# Designing a minibinder for a DUF4326 protein

The target is a DUF4326 domain-containing protein from a marine sediment metagenome.

Target sequence: MMAVVLNRRDLPRGVIPPGAVYVGRPTKWGNPFPLTGLVMAVGTPERERHQAVVEQYRRWIQTQPHLMASLRDLSCKDLVCWCSPLPCHADVLLELAAEAAG

Starting binder sequence: QDPHLEASVKKYVNKLKDYPDDYKKIINLAKKIKKTGSKKDRNKLVYKIEKILKKVFKILFVFVSKDELEFFADQMGDYLARQQ

This is the structural model for those sequences.
Amino acid sequence: MMAVVLNRRDLPRGVIPPGAVYVGRPTKWGNPFPLTGLVMAVGTPERERHQAVVEQYRRWIQTQPHLMASLRDLSCKDLVCWCSPLPCHADVLLELAAEAAG
Amino acid sequence: QDPHLEASVKKYVNKLKDYPDDYKKIINLAKKIKKTGSKKDRNKLVYKIEKILKKVFKILFVFVSKDELEFFADQMGDYLARQQ
Repeated sequence: MMAVVLNRRDLPRGVIPPGAVYVGRPTKWGNPFPLTGLVMAVGTPERERHQAVVEQYRRWIQTQPHLMASLRDLSCKDLVCWCSPLPCHADVLLELAAEAAG
Repeated sequence: QDPHLEASVKKYVNKLKDYPDDYKKIINLAKKIKKTGSKKDRNKLVYKIEKILKKVFKILFVFVSKDELEFFADQMGDYLARQQ
């Protein structure tokens, strides 16, 4: 699998590369769990906070039949978000889409 | 073309048509954003769009970031241009 996660900030303004899929808000793929919703100690490293939100997304998406059924639409496609190289919900989508393709 | 992004843009644009004064404001703001080179000045315009979208759509836009809103505004502008 050659699909990767791209950060929208590294791309020309307003552009999604051909064949890539934007998975940020407010699309259905967007992560509904904000960093501000975490209960973590003050000073928790940024990477750790991002990972915690990603794990909320991982558990949540598996309870969403409409999203799980649509994962094949993401198979072998680069995904565009805002957090890479920090942990990002797009990492979960890439993993699950590859598993759905099987 | 990104069909999930386009579907999201179409959904929100169609719902905005139920609020014609807000719809007109967003069209004009999206046009201004596309013409504005300064990130600082664009952020001021994005703030105005944010207020409208949060008023109309409430919880659906509460957690959408300023960067996400600017990107979405550009996509709305492109979508609207394609309808003509």

All structures here, and all changes in binding, are computed predictions that no measurement has confirmed.

## Helix 4 and its surroundings

What happens when the binder's glutamate 68, in helix 4, is changed to aspartate? The variant is predicted to bind far worse, and the starting sequence remains the working design. Glu68 lies against the target's Arg25 and Trp82, forming a salt bridge with Arg25 and a hydrogen bond to its backbone. With Asp68, the binder has no reliable placement. Aspartate keeps the charge but is one carbon shorter, so reach probably matters here.

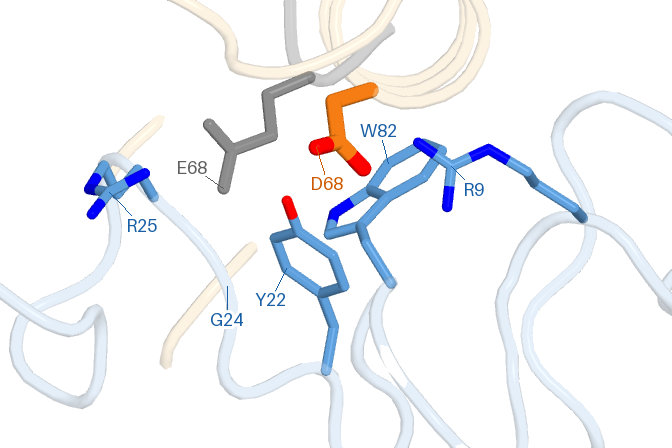
Glutamate 68 to aspartate, overlaid on the working design near the target's Arg25 and Trp82, with the old side chain gray, the new one orange and target residues blue. These views use one predicted model apiece and draw its polar contacts as dashes; the discussion ignores those that don't recur across predictions.

How does the binder fare with phenylalanine 61 to methionine, aspartate 67 to glutamate and glutamate 68 to alanine? The set brings a large predicted loss and is dropped. In the working design, loop residue Phe61 touches the target's Pro26, while Asp67 in helix 4 pairs with its Arg9 and rests on its Trp82. The variant's position is uncertain. Alanine cannot replace Glu68's bonds to the target's Arg25, a plausible cause, though the three mutations cannot be separated.

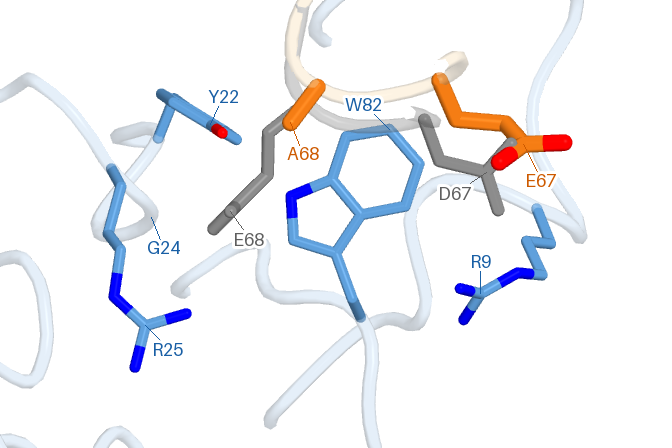
Glutamate 68 to alanine and aspartate 67 to glutamate, overlaid near the target's Arg9, Arg25 and Trp82.

What about glutamate 68 to lysine with phenylalanine 72 to valine, both in helix 4? Predicted binding is much worse, so neither is kept. No dependable complex emerges. Lysine puts a positive charge where an acid paired with the target's Arg25, and valine is much smaller than the ring that lay on the target's Pro26. Either could contribute.

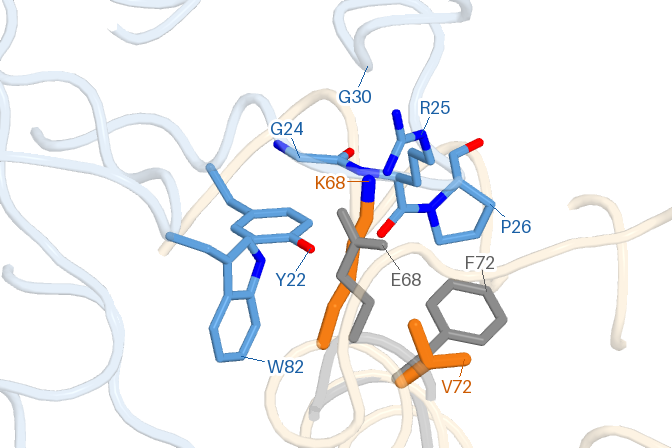
Glutamate 68 to lysine and phenylalanine 72 to valine, overlaid near the target's Arg25, Pro26 and Trp82.

Does the picture change if glutamate 68 to lysine comes with phenylalanine 72 to isoleucine? This is also a large predicted loss against the working design, which stays. The binder again finds no clear position. Isoleucine offers more nonpolar surface than valine, but evidently too little to offset the reversed charge, the missing ring, or both.

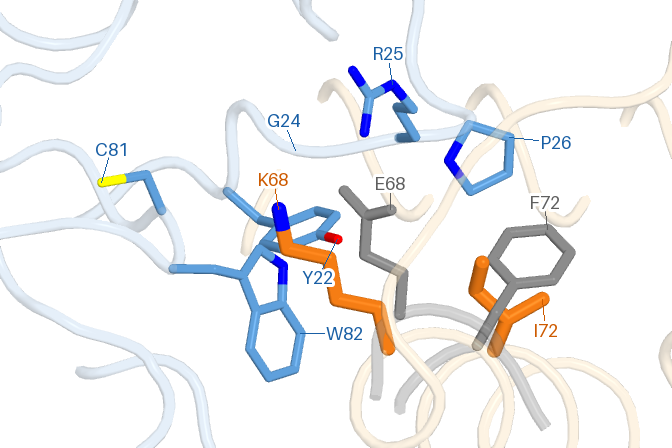
Glutamate 68 to lysine and phenylalanine 72 to isoleucine, overlaid near the target's Arg25, Pro26 and Trp82.

## Helices 1 and 3 and nearby positions

What follows from changing arginine 42, in helix 3, to glutamine? The variant is predicted to bind far worse and is set aside. The binder's Arg42 lies against the target's Arg13, so a neutral replacement might be expected to ease repulsion. Yet the complex can no longer be modelled with confidence. The contacts do not explain this well, and a pair of like charges is not automatically worth removing.

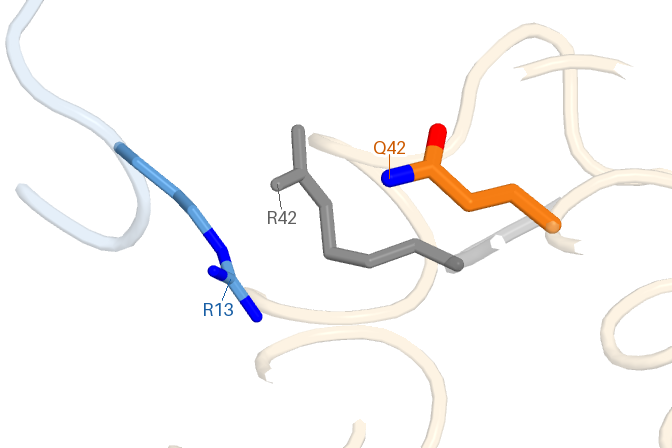
Arginine 42 to glutamine, overlaid beside the target's Arg13.

How do leucine 5 to phenylalanine, in helix 1, and valine 64 to tryptophan, in the loop before helix 4, fare together? They give a large predicted loss and are discarded. Leu5 rests on the target's Tyr22, and Val64 on its Arg25. Both replacements are bulky aromatics that may crowd these sites, but the variant's pose is too uncertain to tell.

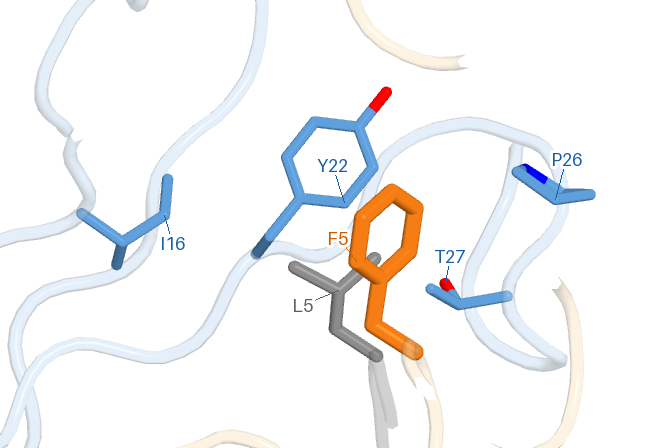
Leucine 5 to phenylalanine, with the target's Ile16, Tyr22, Pro26 and Thr27.

And leucine 5 to arginine on its own? It is predicted to bind much worse, leaving the working design unchanged. A long, charged side chain replaces the leucine that covered the target's Tyr22, and no trustworthy pose remains. Together with the phenylalanine variant, this suggests that the site suits a nonpolar side chain of moderate size.

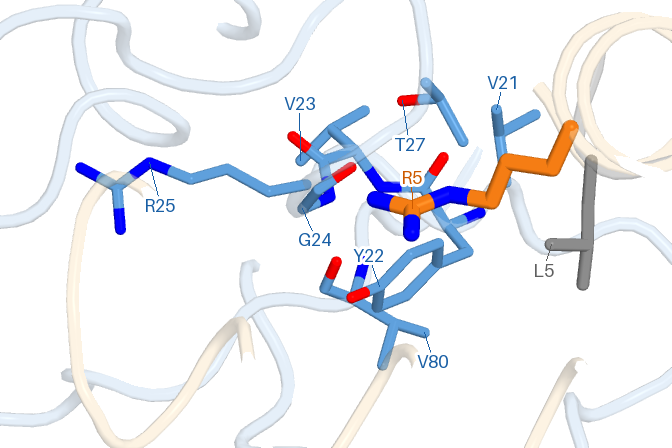
Leucine 5 to arginine, overlaid near the target's Val21, Tyr22 and Thr27.

What comes of aspartate 2 to lysine, just before helix 1, with serine 8 to histidine, within it? The pair is predicted to bind worse and is not kept. Asp2 touches the target's Val21 and hydrogen-bonds to the backbone of its Tyr22, whereas Lys2 makes no lasting contact. His8 keeps serine's contact with the target's Thr27 and adds packing and a backbone hydrogen bond at its Lys28. The binder's Tyr12 gains a bond to the target's Pro26 backbone, but its His4 shifts from the target's Asp73 toward Lys28. The lost contacts may outweigh the new ones.

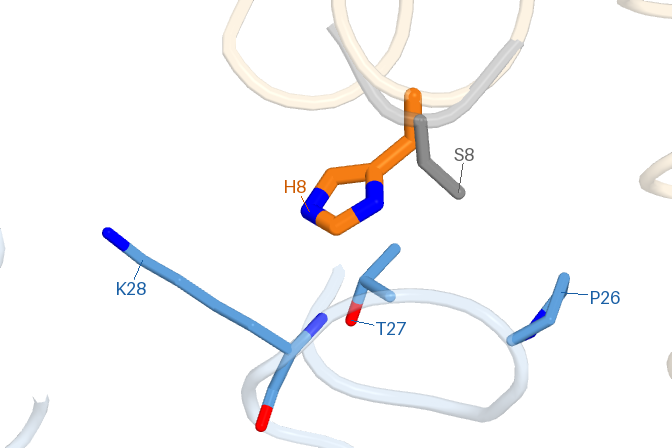
Serine 8 to histidine, with the target's Pro26, Thr27 and Lys28.

What is the effect of proline 3 to lysine, in helix 1, with serine 65 to threonine, just before helix 4? The result is a predicted gain, and this variant becomes the working design. Neither old residue had a consistent contact with the target. Lys3 now forms a salt bridge with the target's Asp73, while Thr65 only grazes its Arg25, against which the binder's Phe63 now also packs. The new charge pair is the likeliest explanation, although neither mutation is tested alone.

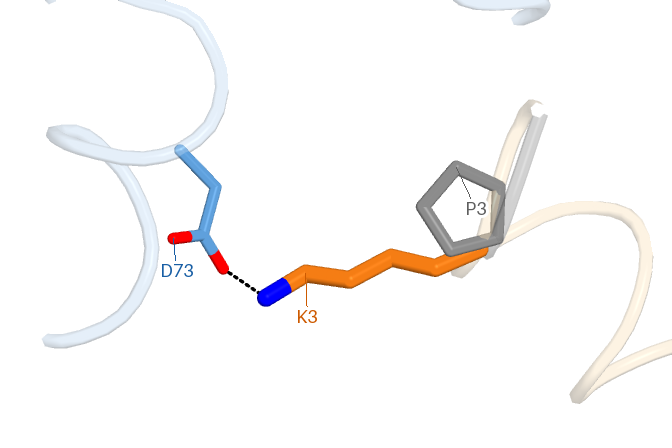
Proline 3 to lysine, with the target's Asp73.

Where do serine 8 to alanine, lysine 34 to histidine in helix 2, and phenylalanine 72 to tyrosine lead? They lead to a large predicted loss, and all three are dropped. Locally, little looks amiss. Ala8 touches the target's Pro26 as well as Thr27, Tyr72 stays on that proline, and the backbone of His34 hydrogen-bonds to the target's Arg13, which Lys34 only brushed. Elsewhere, however, the binder's His4, Phe61 and Val64 lose a hydrogen bond to the target's Asp73, packing on its Pro26 and packing on its Arg25, respectively. The interface may have shifted as a whole.

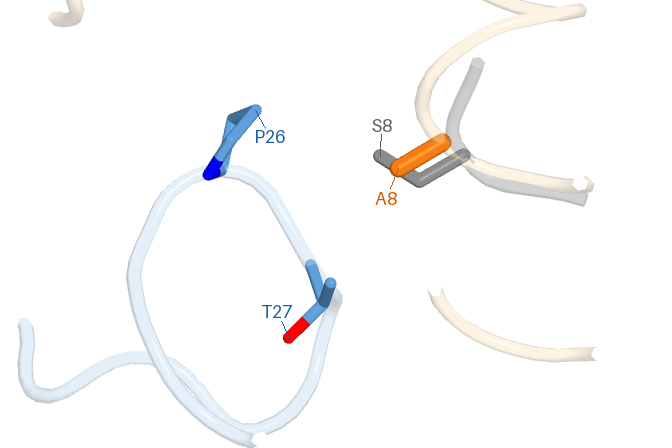
Serine 8 to alanine, with the target's Pro26 and Thr27.

## Helix 4 and the loop leading into it

What if phenylalanine 61 goes to leucine and aspartate 67 to asparagine? Binding is predicted to be far worse, so the working design stands. The variant has no convincing pose. Asparagine is about the size of aspartate but lacks the charge for a salt bridge with the target's Arg9, and leucine removes a ring from beside its Pro26. Losing the charge is a reasonable suspect, though it is not isolated.

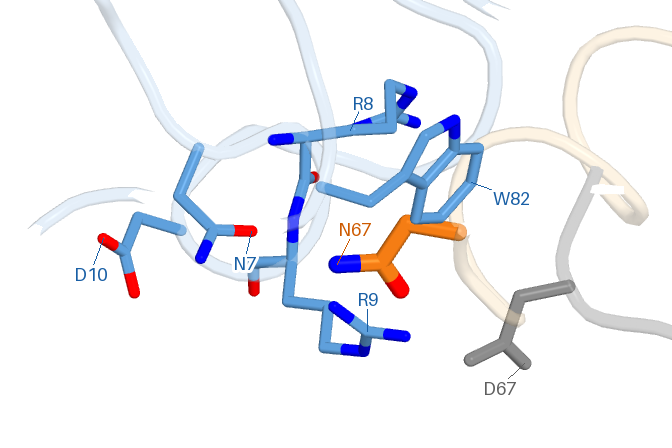
Aspartate 67 to asparagine, overlaid near the target's Arg8, Arg9 and Trp82.

How does phenylalanine 71 to glutamine, in helix 4, turn out? This single mutation causes a large predicted loss and is not adopted. Phe71 nestles among the target's Arg8, Gly14, Ile16, Tyr22 and Trp82, and without it the binder cannot be placed reliably. A flexible, polar amide is probably a poor substitute for a broad ring in this largely nonpolar pocket.

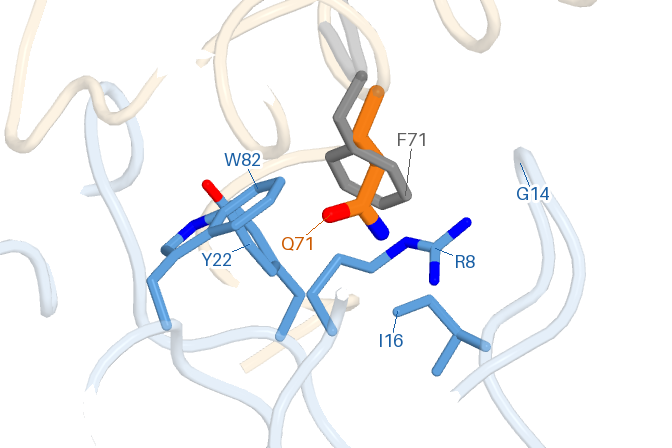
Phenylalanine 71 to glutamine, overlaid among the target's Arg8, Gly14, Ile16, Tyr22 and Trp82.

What does aspartate 67 to glutamate do by itself? It is predicted to bind better and joins the working design. Glu67 keeps the salt bridge with the target's Arg9 and the contact with its Trp82, and now also packs along Arg9, presumably thanks to the extra carbon. The binder's His4 picks up the target's Val21 but loses its hydrogen bond to Asp73, and the backbones of binder Ile33 and Thr36 release the target's Arg13. The earlier loss with Glu67 therefore probably came from the accompanying mutations at 61 or 68.

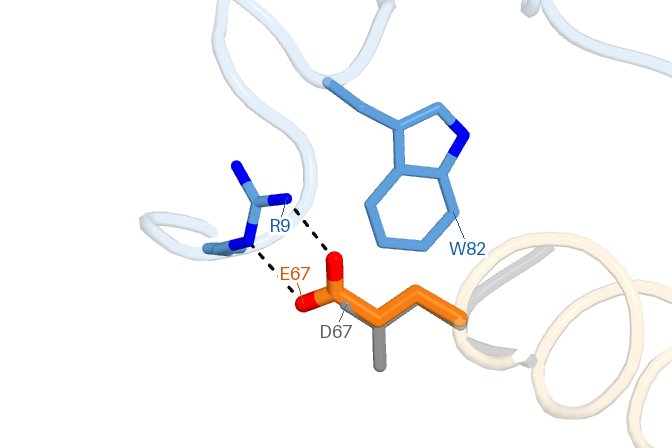
Aspartate 67 to glutamate, with the target's Arg9 and Trp82.

What results from phenylalanine 63 to leucine, glutamate 68 to aspartate and glutamate 70 to phenylalanine? The variant is predicted to bind much worse and is left behind. Its placement is unresolved. In the working design, loop residue Phe63 lies on the target's Arg25 and Pro34, while Glu70 in helix 4 has no regular partner on the target. Asp68 already gave a large predicted loss alone, so it may suffice to explain this one.

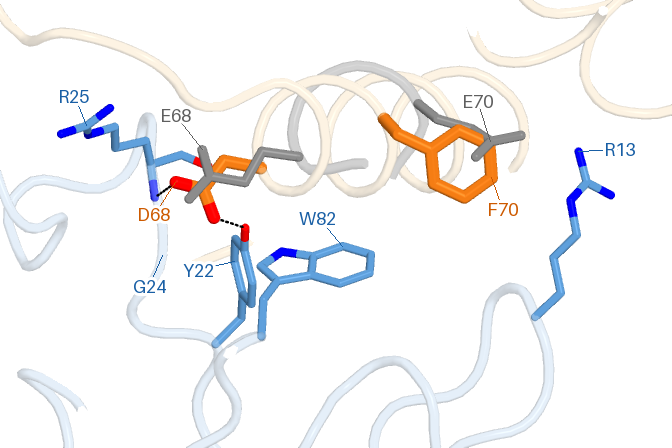
Glutamate 68 to aspartate and glutamate 70 to phenylalanine, overlaid near the target's Arg13, Arg25 and Trp82.

## Position 8 and loop residues 61 to 64

How does the binder respond to serine 8 to tyrosine, phenylalanine 63 to tyrosine and valine 64 to tryptophan? The prediction is a large loss, and none is carried forward. Tyr8 trades the hydrogen bond that Ser8 now makes to the target's Pro26 backbone for one to its Lys28 backbone. Trp64 spreads from the target's Arg25 onto Pro26, and Tyr63 stops packing on that arginine. Meanwhile the binder's Glu68 loses its bond to the Arg25 backbone, its Phe61 leaves Pro26, and its His4 leaves the target's Asp73. The added bulk may be displacing more useful contacts.

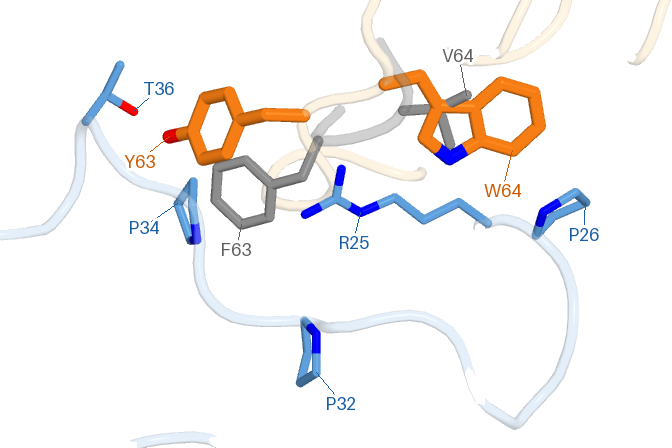
Phenylalanine 63 to tyrosine and valine 64 to tryptophan, with the target's Arg25, Pro26 and Pro34.

What happens with serine 8 to alanine and phenylalanine 63 to proline? This pair is predicted to bind far worse, and the working design is retained. Ala8 still touches the target's Thr27 but has no hydroxyl to bond with its Pro26 backbone. Pro63 keeps the backbone hydrogen bond to the target's Arg25 while giving up the ring's packing on Arg25 and Pro34. These losses may contribute, even though the binder's His4 regains its bond to the target's Asp73.

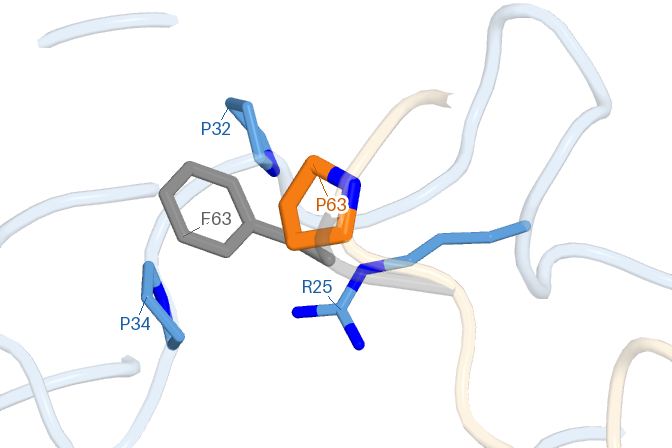
Phenylalanine 63 to proline, with the target's Arg25, Pro32 and Pro34.

What about serine 8 to alanine, phenylalanine 61 to lysine and phenylalanine 63 to proline? This combination is predicted to bind better and becomes the working design. Ala8 and Pro63 make the same contacts as in the previous variant, and His4 again bonds to the target's Asp73. Lys61 gives up Phe61's contact with the target's Pro26 and finds no stable partner. The binder's Val64 now reaches that proline, and its Asn43 meets the target's Arg13.

Only Lys61 separates this variant from the previous one, so it makes the difference in this background. The contacts do not fully explain why. Perhaps a loop containing Pro63 settles more easily with a water-friendly residue at 61.

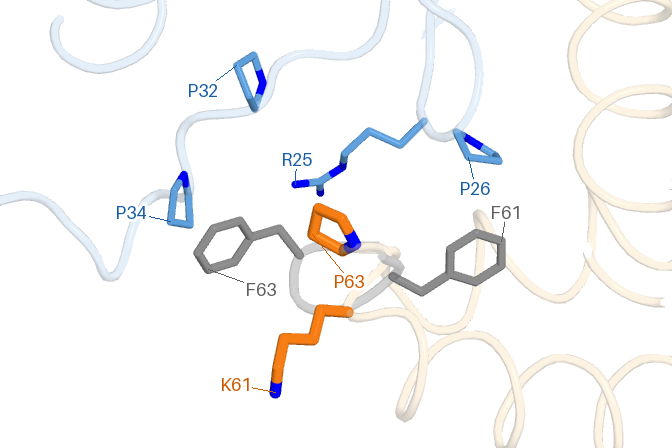
Phenylalanine 63 to proline and phenylalanine 61 to lysine, with the target's Arg25, Pro26 and Pro34.

## The interface as a whole

This working design is the best overall. It carries Lys3, Ala8, Lys61, Pro63, Thr65 and Glu67, has a confidently modelled interface, and is predicted to bind far better than the starting binder.

Final binder sequence: QDKHLEAAVKKYVNKLKDYPDDYKKIINLAKKIKKTGSKKDRNKLVYKIEKILKKVFKILKVPVTKEELEFFADQMGDYLARQQ

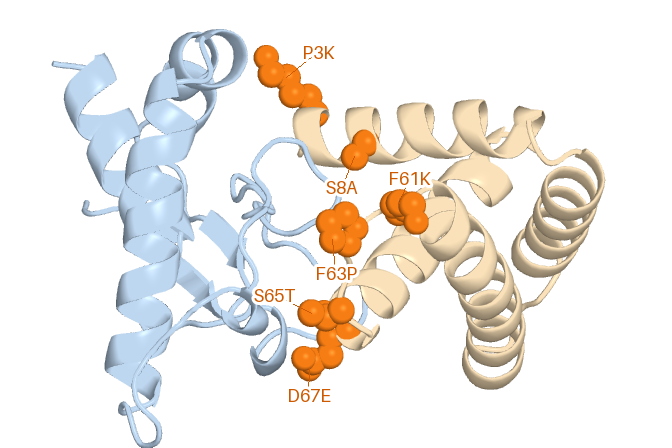
The final complex, with the target pale blue, the binder pale orange and side chains that differ from the start as orange spheres.

The predictions favor a binder anchored by helix 4, with glutamates at 67 and 68 reaching the target's Arg9 and Arg25, and a phenylalanine at 71 filling the pocket beside its Ile16, Tyr22 and Trp82. Binder Phe72 on the target's Pro26 and Asp74 paired with its Arg13 are also retained, though neither is tested alone.

At the binder's N-terminal end, they favor an aspartate at 2 and a moderately sized nonpolar residue at 5 against the target's Tyr22, a lysine at 3 facing its Asp73, and a small residue at 8. In the loop before helix 4, Pro63 is favored only in company with Lys61, while Val64 covers the target's Arg25 and Pro26.

The predictions argue against shortening, removing or reversing the acid at binder position 68, putting a polar residue at 71 or a charge at 5, and replacing Arg42 with glutamine. Variants with bulky rings at 5, 8 or 64 also fare poorly, although those rings always arrive alongside other mutations.